Side-chain changes in a minibinder against a Rhizobium SDR oxidoreductase

The target was an NAD(P)-dependent oxidoreductase of the SDR family from Rhizobium, and the sequence used may cover only one domain. Its site comprised a β-strand, the loop following it and the largely hydrophobic faces of neighbouring helices.

Target sequence: MSRLSNMVTAVTDGGRGIGREIALQQAREGAKVAVLARTATEIEETVSLIEEEGGEAIAVSADLIGLAAVESAFTRVASELGPIDILINNHGSFQGFGPAWDCDPLVWWRDVEINLRGTFNTCRTAAPMMLAHGRAGS

Starting design, an 84-residue minibinder: GKRNIRIIITFGDYKLDISIDEDDENVDDFVEEELERLAELFMKNFPEEPKKDDDRSKALAYLLLFLMVSQFVINLLYEILKKS

Co-folded model of the target and the binder:
Amino acid sequence: MSRLSNMVTAVTDGGRGIGREIALQQAREGAKVAVLARTATEIEETVSLIEEEGGEAIAVSADLIGLAAVESAFTRVASELGPIDILINNHGSFQGFGPAWDCDPLVWWRDVEINLRGTFNTCRTAAPMMLAHGRAGS
Amino acid sequence: GKRNIRIIITFGDYKLDISIDEDDENVDDFVEEELERLAELFMKNFPEEPKKDDDRSKALAYLLLFLMVSQFVINLLYEILKKS
């Protein structure tokens, strides 16, 4: 059953854990999967696992807090797999938990960068691509 | 029908699936519908199984962070859709 046949899904933080499982499930349902994260070896491993099951995927190494890196990553996804249909933001970070006066402020601000700047970058890049793709595909 | 935007936010076991298609022309209704969905997620995932105060405090903070990120995305998509 190929519920996502011919769709392109981008999964952030897909190199291990829950993100890897999401990427595998998307591919099992027929999607072409772009696996995005900073650590190339981990996302390449996820791609290999997808390919071993007969799926199609690419690994795109990017630091999501960098807008230019995100824009380049999504351009590559569109070129190699096609226009993005689904964006899965799985890069949430919760490392700086604690009272504001006791937490490590560098870790706290890193959570803010990943959760807000990273998500801003992916959504502002992907949403216009999705809108353009949907209108062209009518 | 055809879908214009499909953005999914996952944060551990929490998931929000935002789907906006060509038939959804009223962008203002989008915000109301997604806020209702977030409220449902909060109520569904706030049942207490108190183990220890620290564990419950972490679980609550994790849920609230997910809701904050989700609301941020909803607002961003609203702005993008109004501009387009």
């Amino acid at each position: 059953m190929s519920r996502l046949s011919n769709m392109v899904t981008a999964v952030t933080d897909g190199g291990r854990g829950i993100g890897r499982e999401i990427a595998l499930q998307q591919a099992r349902e027929g999607a072409k999967v772009a696996v995005l994260a900073r650590t190339a070896t981990e996302i390449e491993e996820t791609v290999s696992l997808i390919e071993e099951e007969g799926g199609e995927a690419i690994a795109v190494s990017a630091d999501l807090i960098g807008l230019a890196a995100v824009e380049s990553a999504f351009t590559r996804v569109a070129s190699e797999l096609g226009p993005i249909d689904i964006l899965i933001n799985n890069h949430g970070s919760f490392q700086g938990f604690g009272p504001a006066w006791d937490c490590d402020p560098l870790v706290w601000w890193r959570d803010v960068e990943i959760n807000l700047r990273g998500t801003f970058n992916t959504c502002r890049t992907a949403a216009p691509m999705m809108l353009a793709h949907g209108r062209a595909g009518s | 029908g055809k879908r214009n935007i499909r953005i999914i936010i996952t944060f551990g076991d929490y998931k929000l699936d935002i789907s906006i298609d060509e038939d959804d022309e009223n962008v203002d209704d989008f915000v109301e519908e997604e806020l209702e969905r977030l409220a449902e997620l909060f109520m569904k995932n706030f049942p207490e199984e108190p183990k220890k105060d620290d564990d419950r405090s972490k679980a609550l903070a994790y849920l609230l962070l997910f809701l904050m990120v989700s609301q941020f995305v909803i607002n961003l998509l609203y702005e993008i859709l109004k501009k387009s």

In the starting model, the binder's first strand paired with the target strand running from Ile86 to Asn89. Its second helix lay against target Phe94 and Phe97 and along the target helix from Asn115 to Leu131. None of these binders was made or assayed; all structures and outcomes were computed. Each variant was built from the best design so far, called the reference, and compared with it. Changes were carried forward only when a variant became the reference.

1. I5Y replaced Ile5 of the binder's first strand, which rested against target Met130 and Leu131. The mutant was predicted to bind far less avidly than the reference. No reliable binding mode emerged, possibly because a rigid phenol ring was too large for the space beside these aliphatic residues.

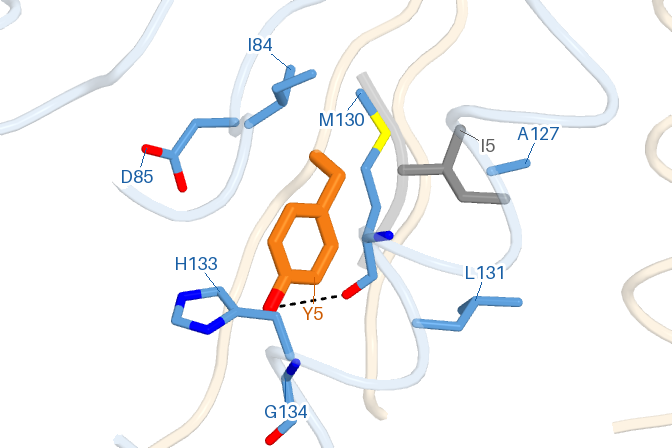
The I5Y change near target Met130 and Leu131, with the old side chain in gray, the new one in orange and target residues in blue. Only one of the repeated predictions is pictured each time, with dashes for its possible hydrogen bonds; the text goes by what most predictions agree on, which may be fewer bonds.

2. I8H changed binder Ile8, whose backbone hydrogen-bonded to target Leu87 and Asn89 while its side chain met Ile88. With I8H, the modelled grip was much weaker, and the binder could not be placed with confidence. Histidine retains the same backbone groups, so the likely costs were poorer hydrophobic packing and a weaker preference for strand geometry.

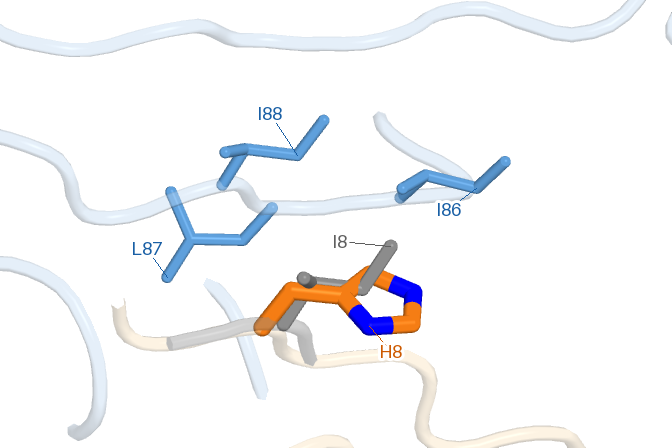
The I8H change beside target Ile86, Leu87 and Ile88.

3. V69F enlarged Val69 of the binder's second helix, which touched target Asn115. Predicted binding was far worse. The complex was too uncertain to assign contacts, but a phenyl ring may have held the two helices apart.

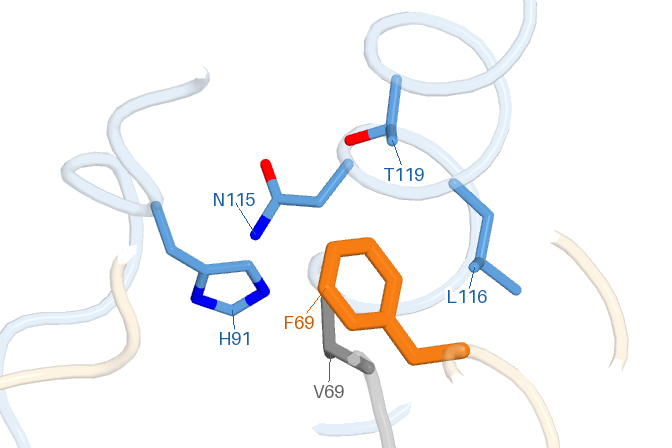
The V69F change with target His91, Asn115, Leu116 and Thr119.

4. V73L lengthened binder Val73, one helical turn further on, which sat against target Cys123. This mutant was expected to bind much less avidly than the reference. It had no dependable placement, suggesting that even one extra carbon, with different branching, was hard to accommodate.

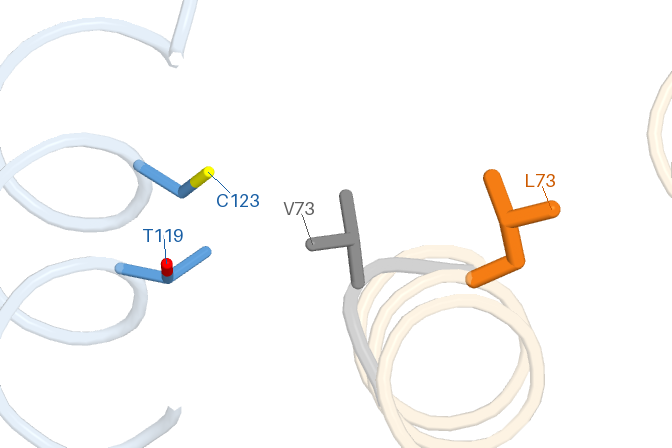
The V73L variant laid onto the earlier design's pose, near target Thr119 and Cys123.

5. E22W replaced Glu22, a binder loop residue that only grazed target Arg135. With E22W, the computed grip was far worse, and no convincing complex formed. So slight a contact did not explain the loss, although added bulk or the removal of a negative charge near arginine may have contributed.

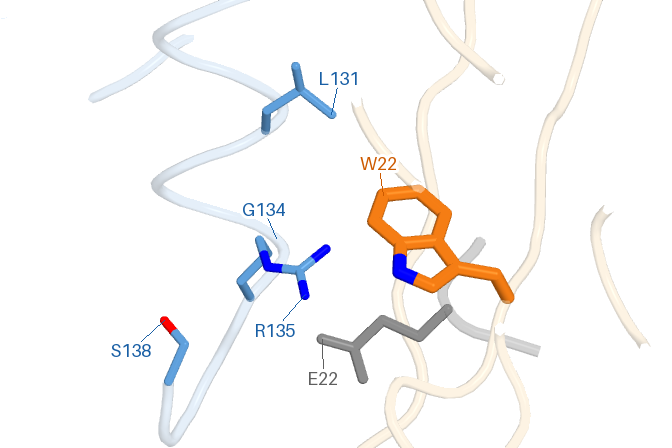
The E22W change near target Leu131, Gly134, Arg135 and Ser138.

6. I8L swapped binder Ile8, the partner of target Ile88 across the paired strands, for its isomer. The prediction was for worse binding, by a smaller margin than with histidine. Placement was again uncertain. Since leucine is similarly hydrophobic, isoleucine's β-branched shape, which suits strands, probably mattered.

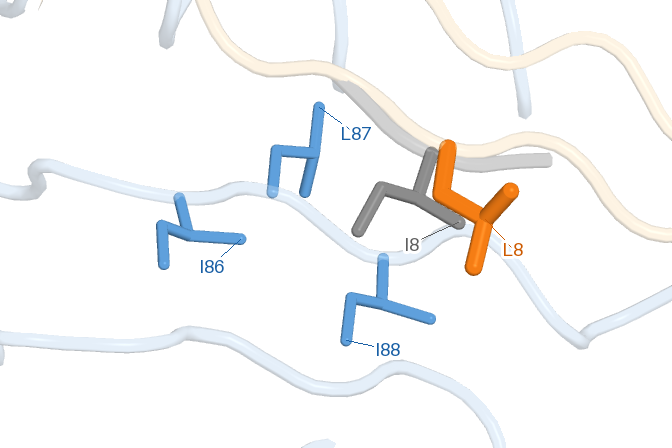
The I8L change beside target Ile86, Leu87 and Ile88.

7. I8Y put tyrosine in place of the same binder isoleucine opposite target Ile88. The mutant was predicted to bind far less avidly than the reference, and its contacts could not be established. Tyrosine is comfortable in strands, so this position appeared to need a compact aliphatic shape as well.

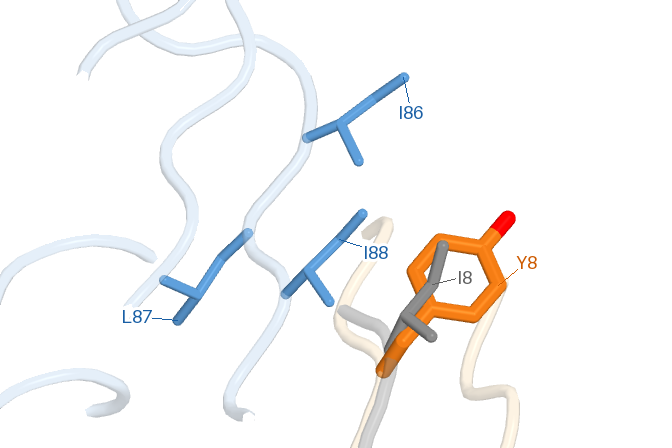
The I8Y change beside target Ile86, Leu87 and Ile88.

8. L76A shortened Leu76 of the binder's second helix, which leaned on target Phe120. With L76A, the modelled grip was much poorer, leaving no trustworthy arrangement of the chains. A methyl group probably could not cover the aromatic surface that leucine had reached.

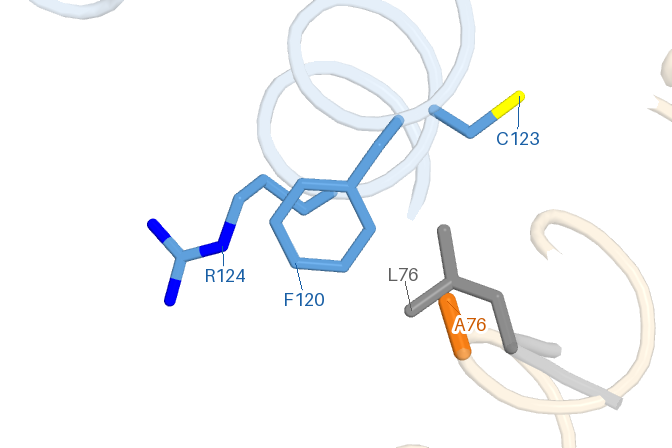
The L76A change with target Phe120, Cys123 and Arg124.

9. V69A trimmed binder Val69 where it met target Asn115. Computed binding was far worse, and the binder's position was unresolved. Together with V69F, this suggested a space that needed filling but had little room beyond valine.

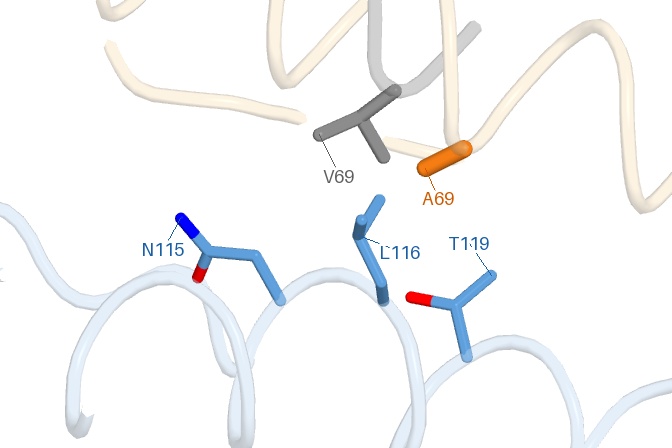
The V69A change with target Asn115, Leu116 and Thr119.

10. D54P changed Asp54, early in the binder's second helix, which had no persistent target contact. The mutant was expected to bind more avidly and became the reference. Pro54 also made no lasting contact, but binder Lys58 now met target Phe94. The benefit was presumably indirect, as proline restricts the backbone and can steady the start of a helix.

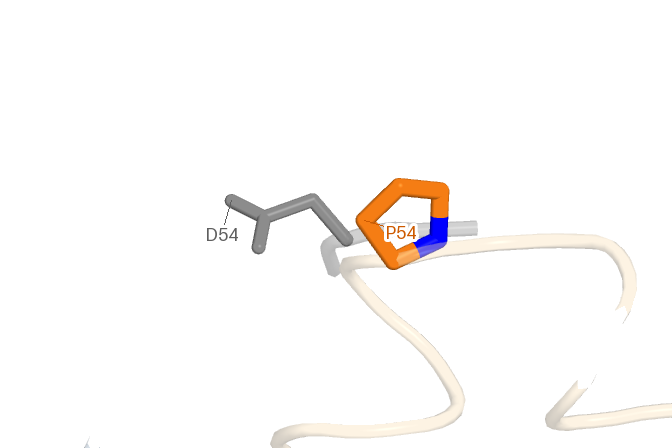
The D54P change, with no target residue close enough to draw.

11. R3K replaced binder loop residue Arg3, which lay against target Gly134. With R3K, the predicted grip was about the same, and the change was not kept. Lys3 held no consistent contact, while binder Glu22 gained a salt bridge to target Arg135. These differences were probably minor or offset each other.

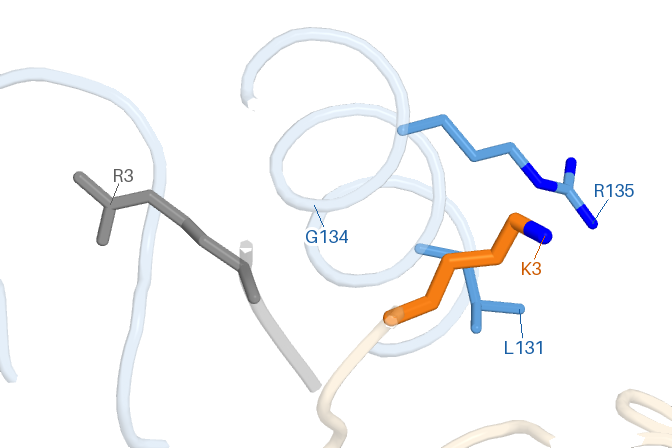
The R3K change near target Leu131, Gly134 and Arg135, with the old binder laid onto the new pose.

12. L76M exchanged binder Leu76, on target Phe120, for methionine. Modelled binding was essentially unchanged, and the reference stood. Met76 touched both Phe120 and target Cys123, and the bridge from binder Glu22 to target Arg135 appeared again. A flexible hydrophobic chain of similar volume seemed to supply the packing that alanine lacked.

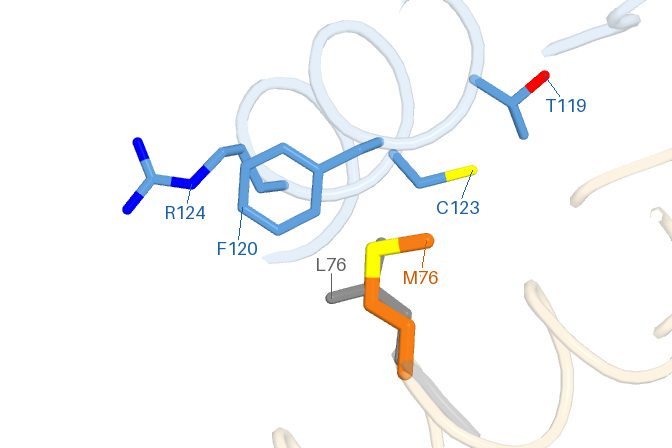
The L76M change with target Thr119, Phe120, Cys123 and Arg124.

13. L76F introduced a ring where binder Leu76 met target Phe120. The mutant was predicted to bind less avidly than the reference. Phe76 contacted target Cys123 and Arg124 instead of Phe120. Binder Ile80 lost target Ala127, although binder Leu65 gained target Asn115. The stiff ring may have shifted how the helices sat together.

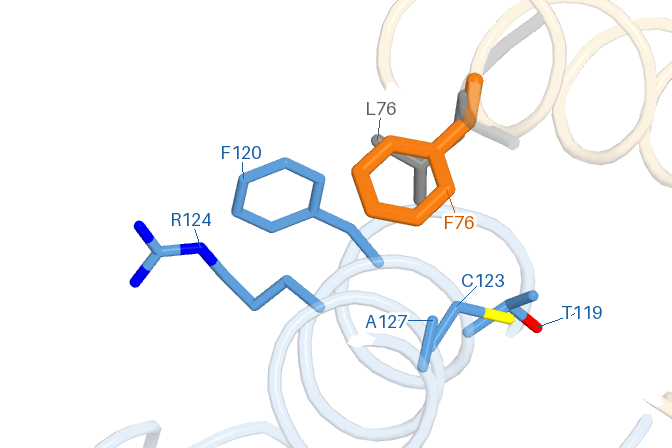
The L76F change with target Phe120, Cys123, Arg124 and Ala127.

14. Y62D replaced Tyr62 of the binder's second helix, which rested on target Phe94. With Y62D, the computed grip was weaker. Asp62 still touched Phe94, but binder Lys58 lost that ring and binder Arg3 lost target Gly134. Binder Ile8, Glu22 and Leu76 gained contacts with target Ile86, Leu131 and Cys123, respectively. A short carboxylate was probably a poor cover for an aromatic ring, despite the gains elsewhere.

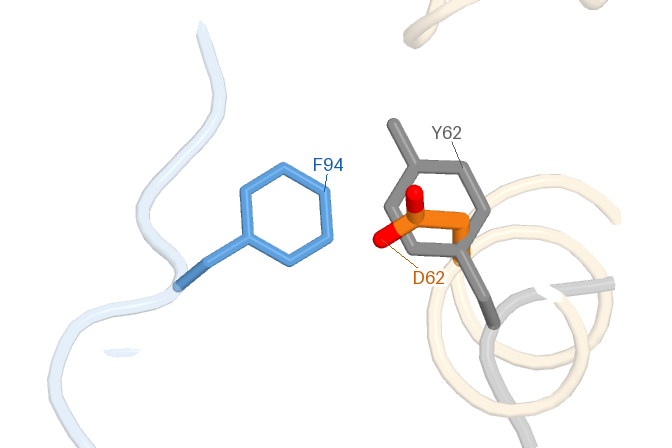
The Y62D change beside target Phe94.

15. F72Y added a hydroxyl to binder Phe72, which lay against target Leu116 and Phe120. Predicted binding fell sharply. Tyr72 kept Phe120 but lost Leu116, while binder Val69 picked up target Thr119. The likely penalty was placing a polar group in a hydrophobic patch between the helices.

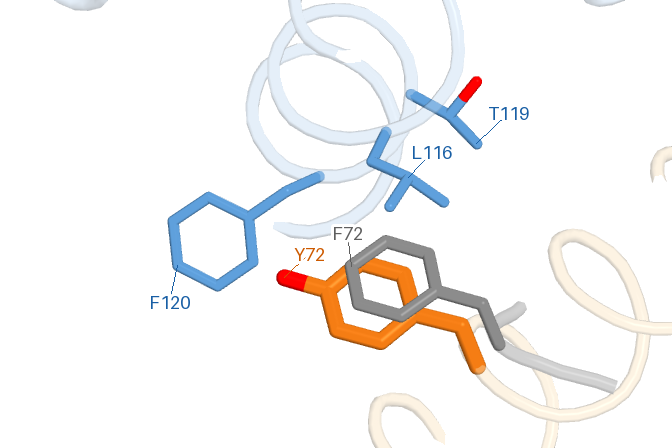
The F72Y change with target Leu116, Thr119 and Phe120.

16. V73T exchanged a methyl for a hydroxyl on binder Val73, next to target Cys123. The mutant was expected to bind more avidly and became the reference, retaining D54P. Thr73 only brushed target Thr119 and Cys123, and binder Glu22 formed a salt bridge with target Arg135. That bridge had also appeared in neutral variants, so the contacts did not clearly explain the gain. Unlike leucine, threonine preserved valine's size and branching, which may have let it fit.

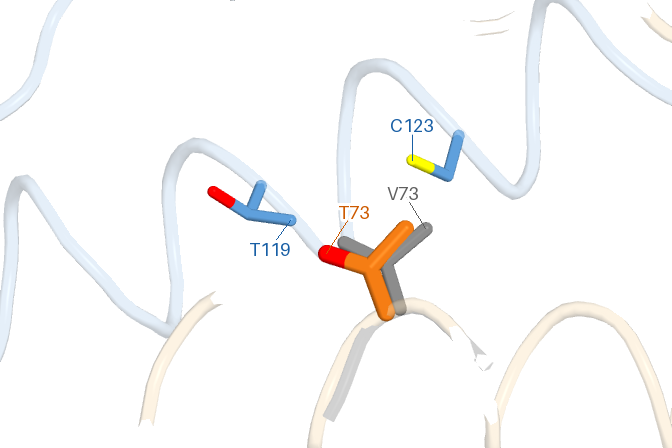
The V73T change near target Thr119 and Cys123.

17. I5W placed tryptophan at binder Ile5, which contacted target Met130 and Leu131. With I5W, the modelled grip was far worse, and no credible binding mode remained. As with tyrosine, a large ring probably overfilled the space.

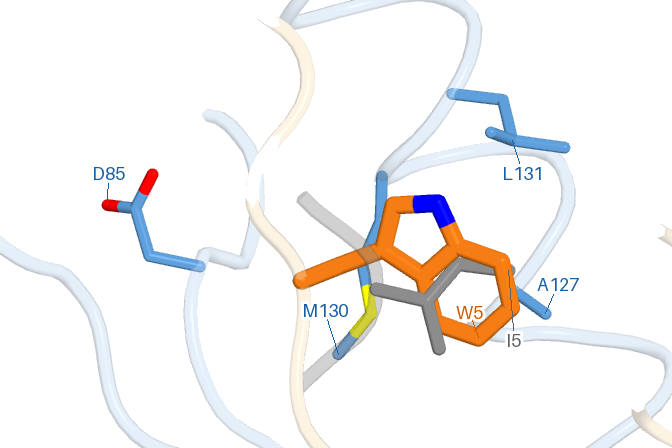
The I5W variant laid onto the earlier design's pose, near target Asp85, Ala127, Met130 and Leu131.

18. K2S, T10V and Y62K were made together. Binder Lys2 had skimmed target Gly134, and binder Tyr62 had rested on target Phe94. Binder Thr10 had touched target Ile22, hydrogen-bonded to Asn90 and paired with the Asn89 backbone. Predicted binding improved, and this variant became the reference. Ser2 still skimmed Gly134, Lys62 kept Phe94, and binder Phe11 also reached that ring. Val10 retained the Ile22 and Asn89 interactions and traded the Asn90 hydrogen bond for packing. Valine may have suited the hydrophobic Ile22, and lysine's methylene chain could cover a ring better than aspartate, but no single change could be credited.

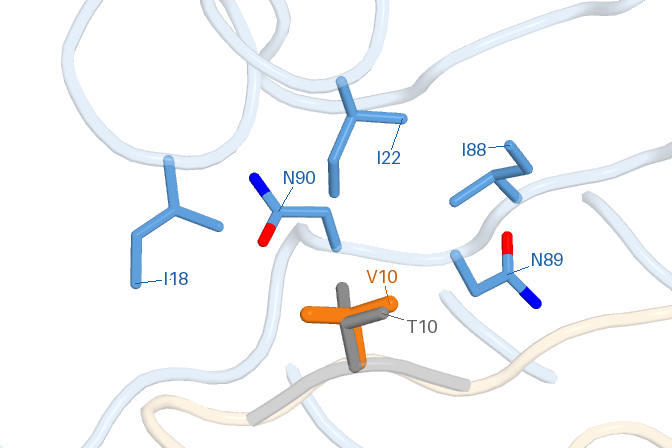
The T10V change with target Ile18, Ile22, Ile88, Asn89 and Asn90.

19. R3K was repeated in this reference, where binder Arg3 touched target Gly134 and Arg135. The mutant was predicted to bind much as the reference did and was not kept. Lys3 had no stable contact, and binder Ile5 lost its contact with target Ala127. These interactions again seemed to contribute little.

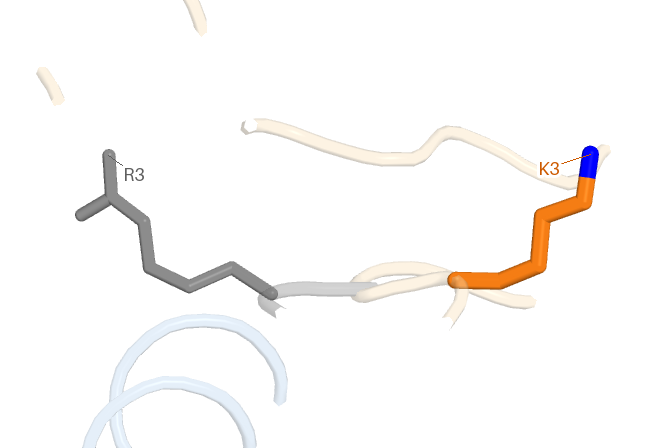
The R3K change with the old binder laid onto the new pose and no target residue close enough to draw.

The best design was variant 18, carrying K2S, T10V, D54P, Y62K and V73T. It was predicted to bind far better than the starting design, with a confidently modelled interface.

Final sequence: GSRNIRIIIVFGDYKLDISIDEDDENVDDFVEEELERLAELFMKNFPEEPKKDPDRSKALAKLLLFLMVSQFTINLLYEILKKS

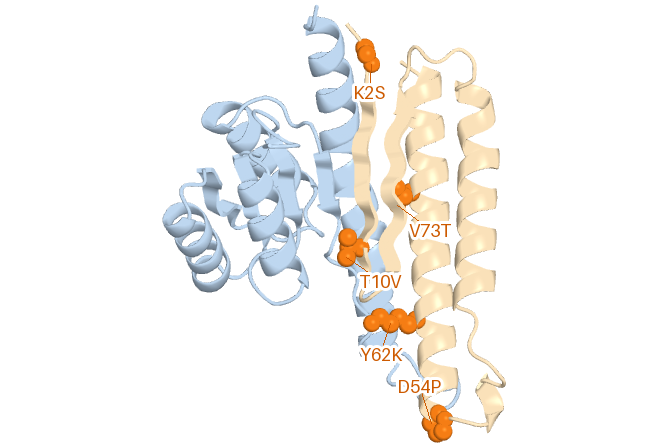
The whole final complex, with the target in pale blue, the binder in pale orange and side chains that differ from the start as orange spheres.

For this target, the predictions favored a binder strand paired with the backbone of target Leu87 and Asn89 and bearing compact, β-branched side chains. Binder Ile5 suited target Met130 and Leu131, and binder Ile8 suited target Ile88. Rings were strongly disfavored at both positions, and even leucine fell short at position 8.

Along the binder helix, they favored closely matched sizes: valine at 69, threonine over valine at 73, phenylalanine at 72 against target Leu116 and Phe120, and leucine or methionine at 76. Proline at 54 helped without steady target contact, while binder Ser2, Val10 and Lys62 were supported only as a group. Target Phe94 was best covered by side chains with nonpolar surface to offer. The other binder choices to avoid, by these predictions, were alanine or phenylalanine at 69 and 76, leucine at 73, tyrosine at 72, aspartate at 62 and tryptophan at loop position 22.